# Design review of a minibinder against Brachyspira ATP synthase subunit delta

The binder covered a largely helical surface of ATP synthase subunit delta from Brachyspira, where leucines, alanines and a phenylalanine formed a nonpolar patch edged by asparagines and glutamates.

Target sequence, possibly a single domain of the protein: MNSNEEKLLTPAASAIFNIAKEAGLINEIYKELKECSKLFEDEEIKKYFDDKKIDKREKTKLVEKKLKSIFSKEIFSFINLLIENELIDELANIADIYGKMLDEYNNTVRVKIIASCSINEDTIKKIIDTIKTFSDKKIEYTIEVDDSLIGGIIVNIGDTVYDYSIKNQINMMKNRFV

Starting binder, 69 residues: MPRLSREERRLREEFERRSEERAAVMNEALRRARSPEEKLRAAFDYIREARPAFDEYEREMRRLRRRRQ

Co-folded model of the target and the binder:
Amino acid sequence: MNSNEEKLLTPAASAIFNIAKEAGLINEIYKELKECSKLFEDEEIKKYFDDKKIDKREKTKLVEKKLKSIFSKEIFSFINLLIENELIDELANIADIYGKMLDEYNNTVRVKIIASCSINEDTIKKIIDTIKTFSDKKIEYTIEVDDSLIGGIIVNIGDTVYDYSIKNQINMMKNRFV
Amino acid sequence: MPRLSREERRLREEFERRSEERAAVMNEALRRARSPEEKLRAAFDYIREARPAFDEYEREMRRLRRRRQ
């Protein structure tokens, strides 16, 4: 999802986040958003709801029949508005934006460590401890291995990328001498 | 180059100006809203109005970048 698409969708995420916050359900609503996004990514469900030949009222009737008793009234109303505005295909992106708002609310920074090979727990701890020297937020991290890095690591801290891979160093050298 | 041309800067500035106008309309609707449903409607009204402008802006910026290359 690019920056302009995020700016476009943020009002929807902000609206449901604020409704959830006023109801004291911000974590519960987030879980339901993620569950709904997985449901609407199913191949057959996605094909049906993306089909513009199908009347929006038929789509909302199906949602009422299937989802009203499963999800909160807040999520049910939100899904219906997505369908009415032909935005159901953006549900996953909106859930991701909500997740960022939730992380900010919880004073939490998400760290993604992408390494060229597996790294041991001691190295992971050193990376996290280093981040703690300049951030007092709660740290939630994930680790991925990406063989295409050639060597080194990439550390994503929130929206900021610290790319120390050999692949990036080669690209930086090309840009200097071009 | 990563720098914007004069025409690209003008396009971005007009897009941002119009985006601020649309946001002001949404913020007024949010201020008047009396229910969660009305707040959701205000946000979705913004997206419906803004989507074509975002799509056009992205298309025009790609076109201008191709002309510079």
């Amino acid at each position: 999802m690019n920056s302009n698409e995020e700016k476009l969708l943020t009002p929807a995420a902000s609206a449901i986040f604020n409704i959830a916050k006023e109801a004291g359900l911000i974590n519960e609503i987030y879980k339901e958003l993620k569950e709904c996004s997985k449901l609407f990514e199913d191949e057959e469900i996605k094909k049906y709801f993306d089909d513009k030949k199908i009347d929006k009222r038929e789509k909302t009737k199906l949602v009422e029949k299937k989802l009203k008793s499963i999800f909160s009234k807040e999520i049910f109303s939100f899904i219906n508005l997505l369908i009415e505005n032909e935005l159901i295909d953006e549900l996953a992106n909106i859930a991701d934006i909500y997740g960022k708002m939730l992380d900010e609310y919880n004073n939490t920074v998400r760290v993604k460590i992408i390494a060229s090979c597996s790294i041991n727990e001691d190295t992971i701890k050193k990376i996290i401890d280093t981040i703690k020297t300049f951030s007092d937020k709660k740290i939630e991290y994930t680790i991925e291995v990406d063989d295409s890095l050639i060597g080194g690591i990439i550390v994503n801290i929130g929206d900021t990328v610290y790319d120390y891979s050999i692949k990036n160093q080669i690209n930086m050298m090309k840009n200097r001498f071009v | 180059m990563p720098r914007l041309s004069r025409e690209e800067r003008r396009l971005r500035e007009e897009f941002e100006r119009r985006s601020e106008e649309r946001a002001a309309v949404m913020n007024e609707a949010l201020r008047r809203a009396r229910s969660p449903e009305e707040k959701l409607r205000a946000a979705f009204d913004y997206i419906r109005e803004a989507r074509p402008a975002f799509d056009e802006y992205e298309r025009e910026m790609r076109r201008l970048r191709r002309r510079r290359q």

The binder's second helix supplied most of the interface. Its Leu40, Phe44 and Ile47 covered the patch, while Lys39 and Arg51 formed salt bridges with target Glu22 and Glu90, respectively. All structures and binding effects here were computed and would need confirming by experiment. Each variant added mutations to the baseline, the best binder up to that point.

## 1. Lys39 to Arg and Tyr57 to Ala

Lys39 paired with target Glu22, and Tyr57 grazed target Asn4. The variant was a poorer predicted binder. Arg39 kept the salt bridge, while Ala57 made no lasting contact. Losing the tyrosine may have mattered, but the two effects could not be separated.

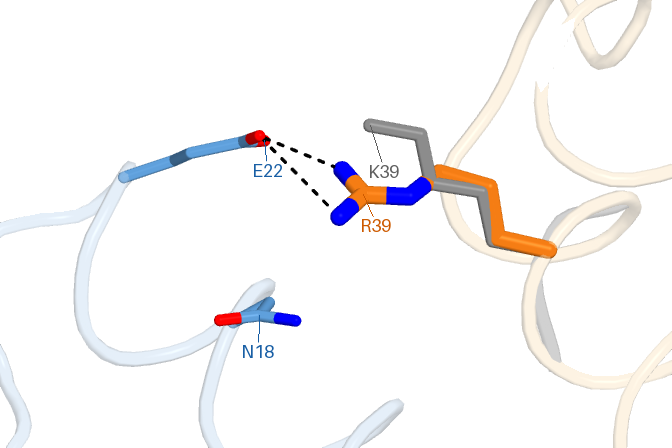
Lys39 to Arg near target Asn18 and Glu22, with the old side chain gray, the new one orange and target residues blue. In every panel, a dashed line is a polar contact in that particular model; the description keeps to bonds found in a majority of the models.

## 2. Ala43 to Ile and Glu58 to His

Ala43 rested on target Pro11, and Glu58 brushed target Asn2 and Asn4. The predicted effect was strongly negative, and no reliable binding pose emerged. Branched isoleucine may have been too bulky beside the proline, although His58 could also have contributed.

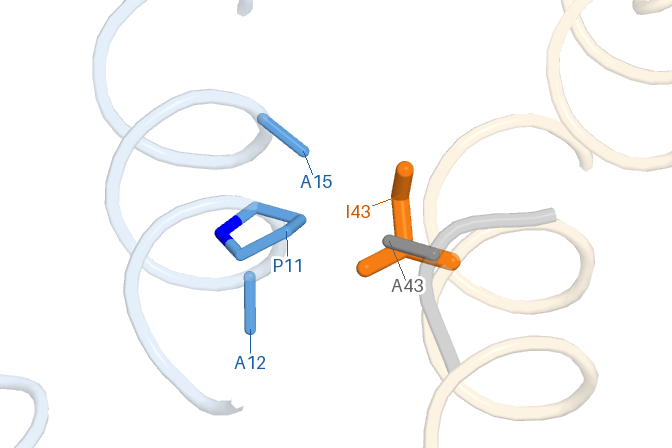
Ala43 to Ile beside target Pro11, Ala12 and Ala15.

## 3. Ala43 to Gln

The alanine against target Pro11 was next replaced on its own. This was predicted to be very harmful, leaving the binder's placement uncertain. Both a polar and a nonpolar enlargement had now fared badly, suggesting room for little more than a methyl group.

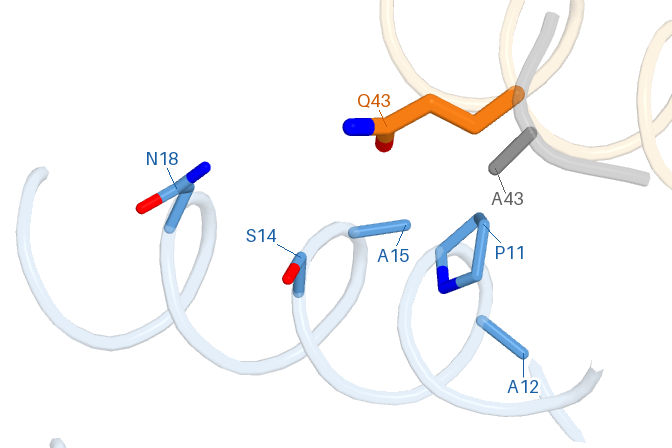
Ala43 to Gln with target Pro11, Ala12, Ser14, Ala15 and Asn18.

## 4. Phe44 to Tyr and Arg51 to Met

Phe44 sat among target Ala12, Phe78, Leu81, Leu82, Asn85 and Leu87, while Arg51 lay on target Leu8 and paired with Glu90. The modelled interaction became far weaker, with no dependable pose. Burying a hydroxyl among nonpolar groups and removing a salt bridge were both plausible costs.

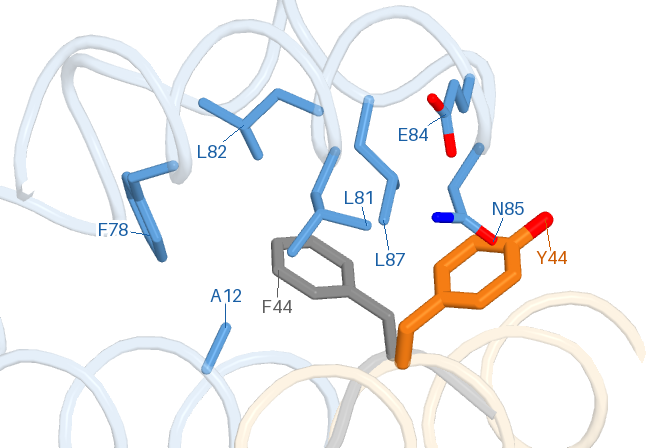
Phe44 to Tyr, overlaid on the baseline pose, among target Phe78, Leu81, Leu82 and Leu87.

## 5. Phe44 to Val and Ile47 to Val

Phe44 occupied the middle of the patch, next to Ile47, which touched target Leu8, Ala12 and Leu87. The pair was predicted to boost binding, and this variant became the baseline.

Val44 retained target Phe78, Leu81, Leu82 and Asn85, and Val47 met target Leu9 and Leu87. Binder Arg41, Arg48 and Arg51 gained contacts with target Leu81, Asn85 and Glu5, respectively, while Lys39 lost its salt bridge. The smaller nonpolar side chains may have let the helix settle differently, though neither could be credited alone.

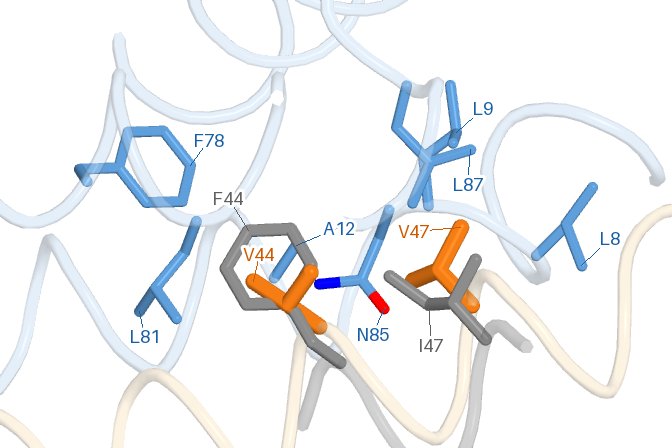
Phe44 to Val and Ile47 to Val facing target Leu8, Leu9, Phe78, Leu81 and Leu87.

## 6. Glu58 to Leu

Glu58 only skimmed target Asn4. With leucine there, the design was a much poorer predicted binder. Leu58 found no steady partner, and so small a change in contacts did not explain so large a loss.

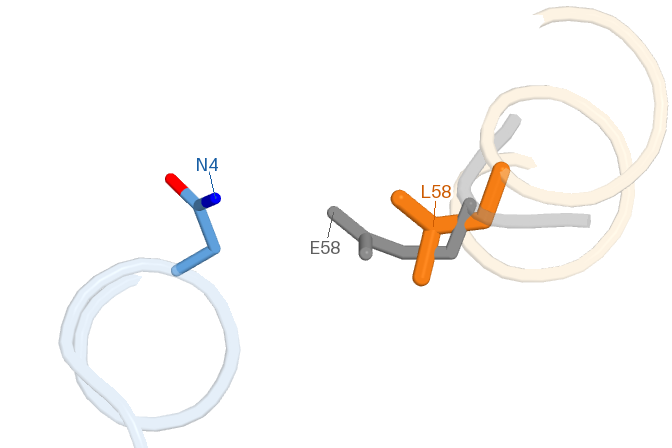
Glu58 to Leu near target Asn4.

## 7. Val47 to Phe and Arg51 to Trp

Val47 lay against target Leu9 and Leu87, and Arg51 bridged to target Glu5 and Glu90 while touching Leu8. The mutations were predicted to diminish binding sharply, and the complex could not be modelled with confidence. Two large rings probably crowded the interface, and tryptophan offered the glutamates no charge.

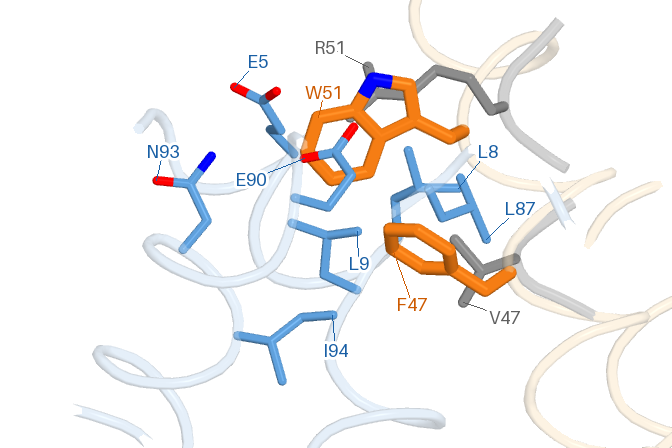
Val47 to Phe and Arg51 to Trp, overlaid on the baseline pose, with target Glu5, Leu8, Leu9, Leu87 and Glu90.

## 8. Ala50 to Ser and Glu58 to Val

Ala50 had marginal contact with target Leu8, as did Glu58 with target Asn4. Together the mutations had a large negative predicted effect. Ser50 still grazed the leucine, and Val58 had no persistent contact. The result echoed the earlier nonpolar replacement of Glu58, but serine, a poorer helix former than alanine, may have added to it.

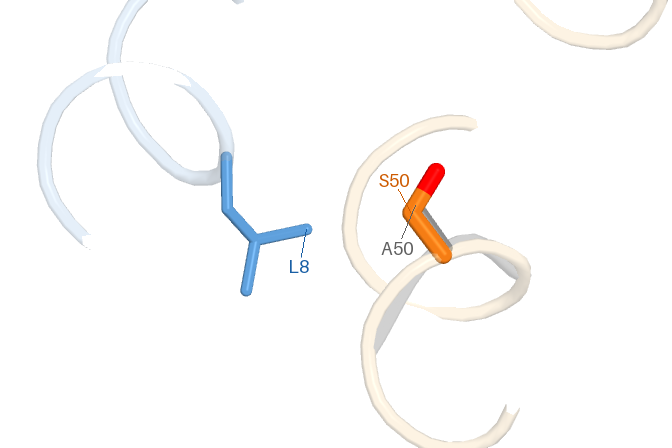
Ala50 to Ser beside target Leu8.

## 9. Val44 to Gly

Val44 nestled against target Phe78, Leu81, Leu82 and Asn85. Removing its side chain made the modelled interaction far weaker and the pose unreliable. Glycine likely left a gap over the patch and loosened the helix, so there appeared to be a lower limit on size here.

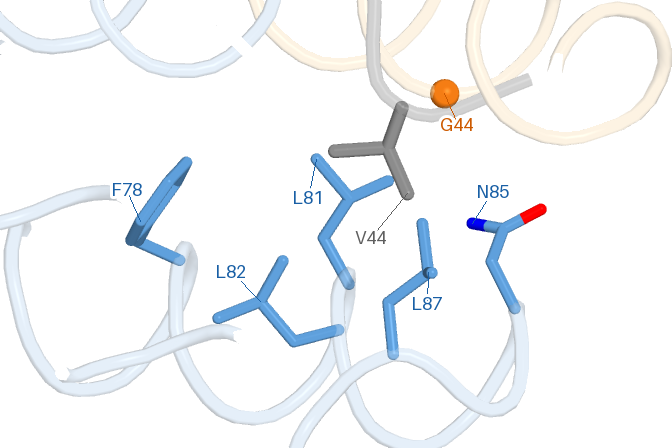
Val44 to Gly opposite target Phe78, Leu81, Leu82, Asn85 and Leu87.

## 10. Arg51 to Gln and Arg67 to Ala

Arg51 engaged target Glu5, Leu8 and Glu90, whereas Arg67 had no regular contact with the target. The combination was predicted to be harmful. Gln51 stayed on target Leu8 and hydrogen-bonded to Glu90, and Ala67 remained unengaged. A neutral hydrogen bond probably compensated poorly for the salt bridges, although both mutations removed positive charge.

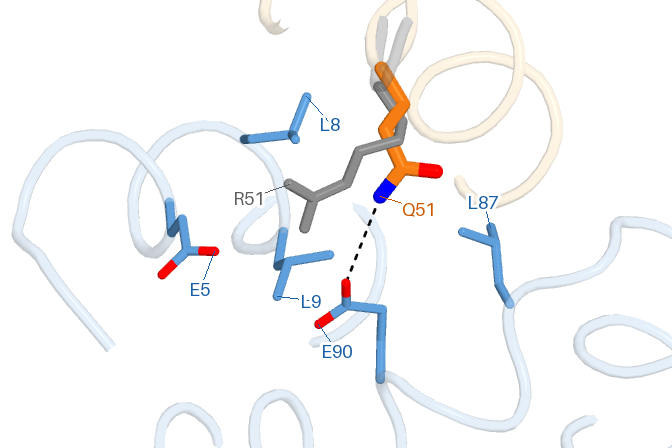
Arg51 to Gln with target Glu5, Leu8 and Glu90.

## 11. Phe54 to Tyr

Phe54 leaned on target Asn4, Glu5 and Leu8. Adding the hydroxyl gave a better predicted binder, and Tyr54 was carried forward. The ring kept target Asn4 and Leu8, while binder Val47 gained target Leu8. Arg51 reached target Leu87 and exchanged its bridge to Glu5 for one to Asp89. Tyrosine may have suited this polar rim, or the benefit may have come through those neighbouring adjustments.

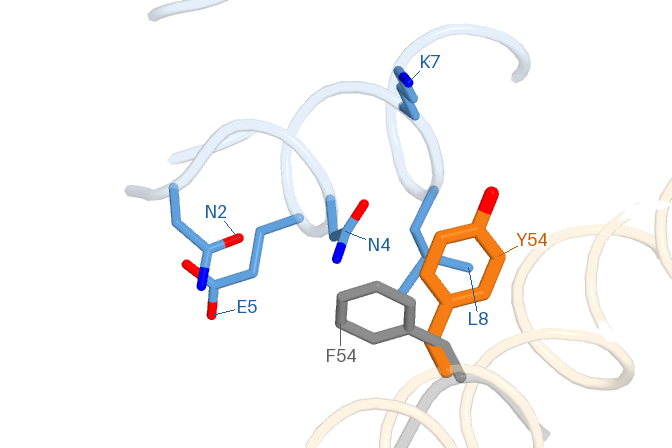
Phe54 to Tyr near target Asn4, Glu5, Lys7 and Leu8.

## 12. Val47 to Leu and Arg51 to Ala

Val47 touched target Leu8, Leu9 and Leu87, and Arg51 ran across target Leu8 and Leu87 to Asp89 and Glu90. The predicted effect was severely negative. Leu47 kept the same partners, but Ala51 scarcely reached target Leu8, and binder Val44 lost target Phe78. The missing arginine was the likelier cause, though it was not tested alone.

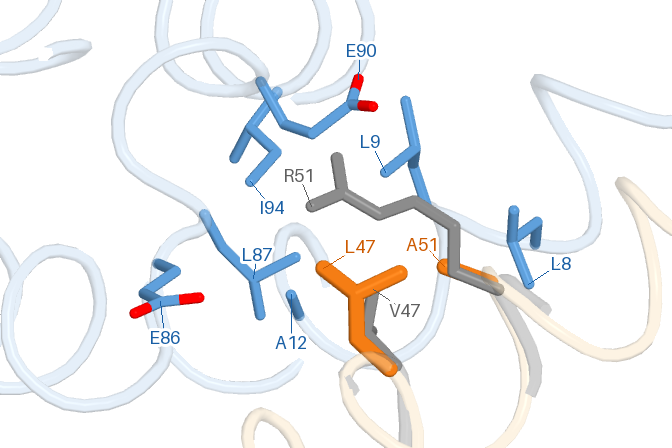
Val47 to Leu and Arg51 to Ala with target Leu8, Leu9, Leu87 and Glu90.

## 13. Arg41 to Leu

Arg41 lay along target Leu81. Leucine was predicted to diminish binding greatly. It hardly touched that residue, and binder Val44, Val47 and Arg51 lost target Phe78, Leu8 and Leu87, respectively, although Arg51 regained target Glu5. Arginine's long side chain may have supplied a reach that leucine lacked.

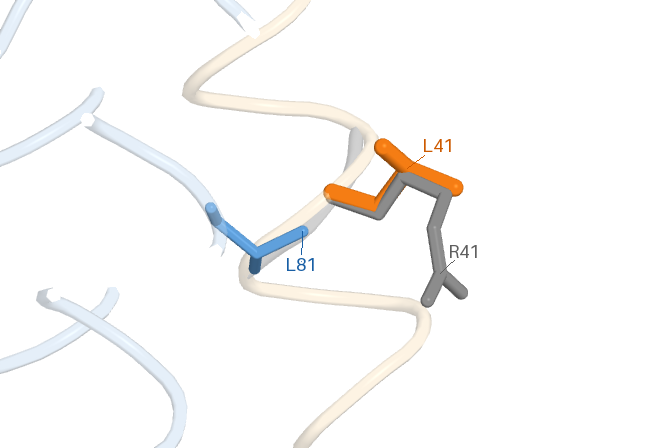
Arg41 to Leu beside target Leu81.

## 14. Tyr54 to Phe and Glu58 to Asp

Tyr54 covered target Asn4 and Leu8, while Glu58 skirted target Asn2, Asn4 and Glu5. The pair was predicted to be harmless but no improvement, so the baseline stood. Phe54 contacted target Asn4, Lys7 and Leu8, and Asp58 hydrogen-bonded to that asparagine. The new bond may have offset the return to phenylalanine.

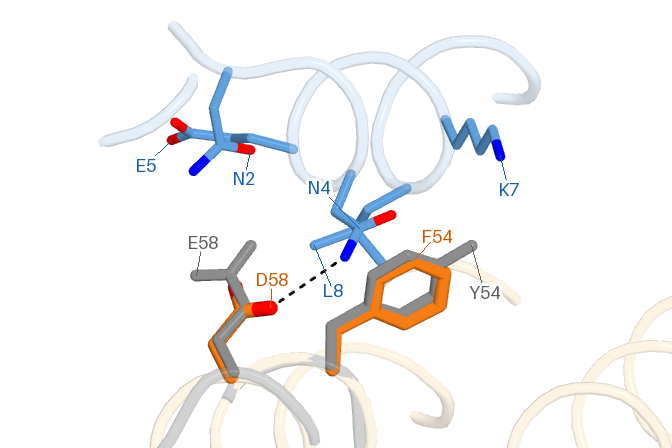
Tyr54 to Phe and Glu58 to Asp near target Asn2, Asn4, Glu5, Lys7 and Leu8.

## 15. Ser19 to Asp and Lys39 to Arg

Ser19, on the binder's first helix, had no stable target contact, and Lys39 by now only brushed target Ala15 and Glu22. The modelled interaction grew stronger, and both mutations entered the baseline. Arg39 restored the salt bridge to target Glu22 and Asp19 just reached target Lys7, although Val44 lost target Phe78. Better charge pairing was a likely reason, but Arg39 had also appeared in the poorer first variant, so any benefit may have depended on context.

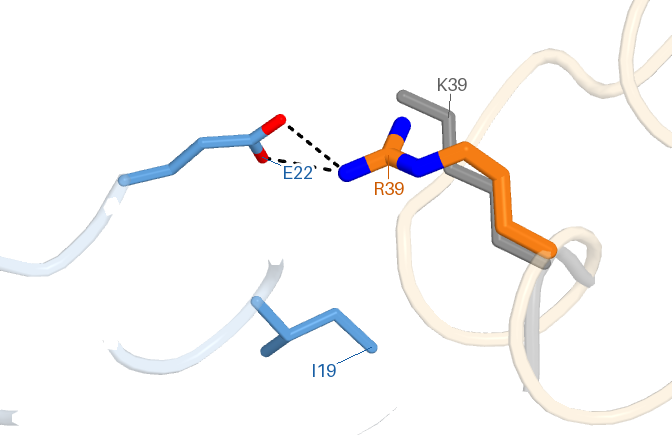
Lys39 to Arg with target Ile19 and Glu22.

## 16. Arg48 to Gln and Tyr54 to Ile

Arg48 rested on target Asn85 and hydrogen-bonded to it, and Tyr54 spanned target Asn4 and Leu8. This variant was a far poorer predicted binder. Gln48 kept its contact without the hydrogen bond, and Ile54 held only target Leu8. Either loss at these polar edges could have been responsible.

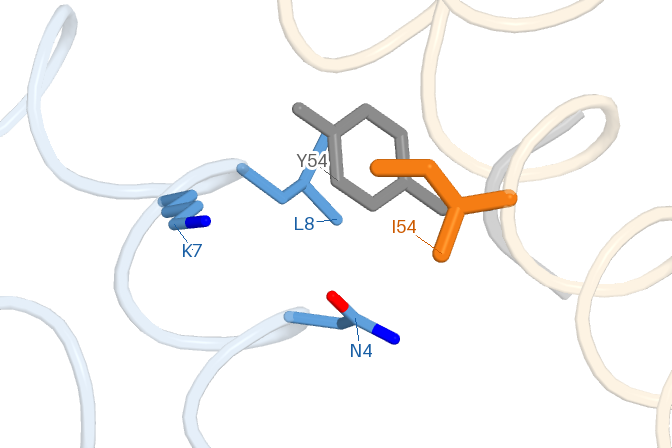
Tyr54 to Ile beside target Asn4, Lys7 and Leu8.

## 17. Leu40 to Phe and Asp45 to Leu

Leu40 sat among target Ala15, Ile16, Ile19, Phe78 and Leu81, and Asp45 grazed target Asn85. Predicted binding was essentially unchanged, and the baseline was kept. Phe40 additionally reached target Glu74 and Ser77, while Leu45 stayed peripheral. Binder Arg39 gained target Ile19, and Arg51 traded target Glu86, Leu87 and Asp89 for Glu5. The gains and losses may have cancelled.

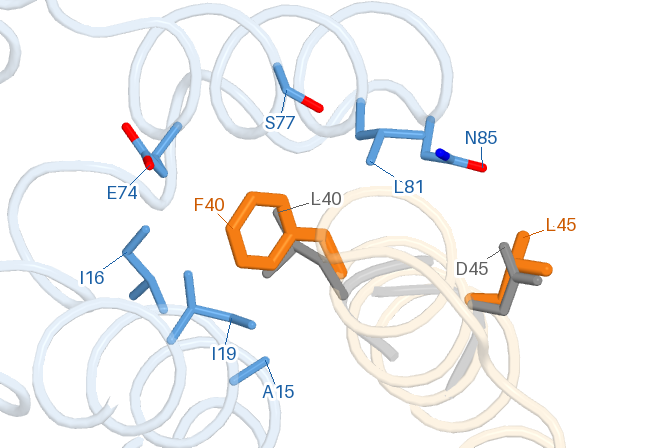
Leu40 to Phe and Asp45 to Leu with target Ile16, Ile19, Glu74, Ser77, Leu81 and Asn85.

## The final design and what the target wants

Variant 15 was the best design, a far better predicted binder than the start, with a confidently modelled interface. It carried Ser19 to Asp, Lys39 to Arg, Phe44 to Val, Ile47 to Val and Phe54 to Tyr.

Final binder: MPRLSREERRLREEFERRDEERAAVMNEALRRARSPEERLRAAVDYVREARPAYDEYEREMRRLRRRRQ

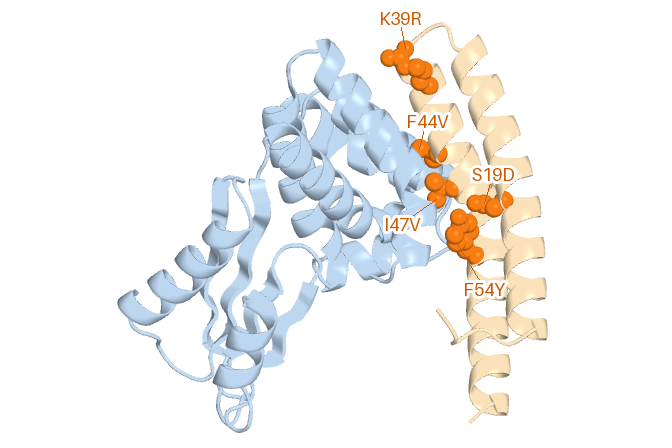
The final complex, with the target pale blue, the binder pale orange and side chains that differ from the start as orange spheres.

The predictions favored a helix with a compact nonpolar centre: Ala43 against target Pro11, and Val44 and Val47 on the target's leucines. Position 40 appeared roomier, accepting leucine or phenylalanine.

Around that centre they favored arginines: Arg39 at target Glu22, Arg41 at target Leu81 and Glu84, Arg48 at target Asn85, and Arg51 at target Asp89 and Glu90. Near target Asn4 they preferred an aromatic residue at binder position 54, especially tyrosine, and an acidic one at 58.

Single mutations argued against leucine at 41 or 58, glutamine at 43 and glycine at 44. Less directly, paired mutations argued against isoleucine at 43, aromatic bulk at 44 or 47, and replacing Arg51, whose loss accompanied weaker predicted binding every time.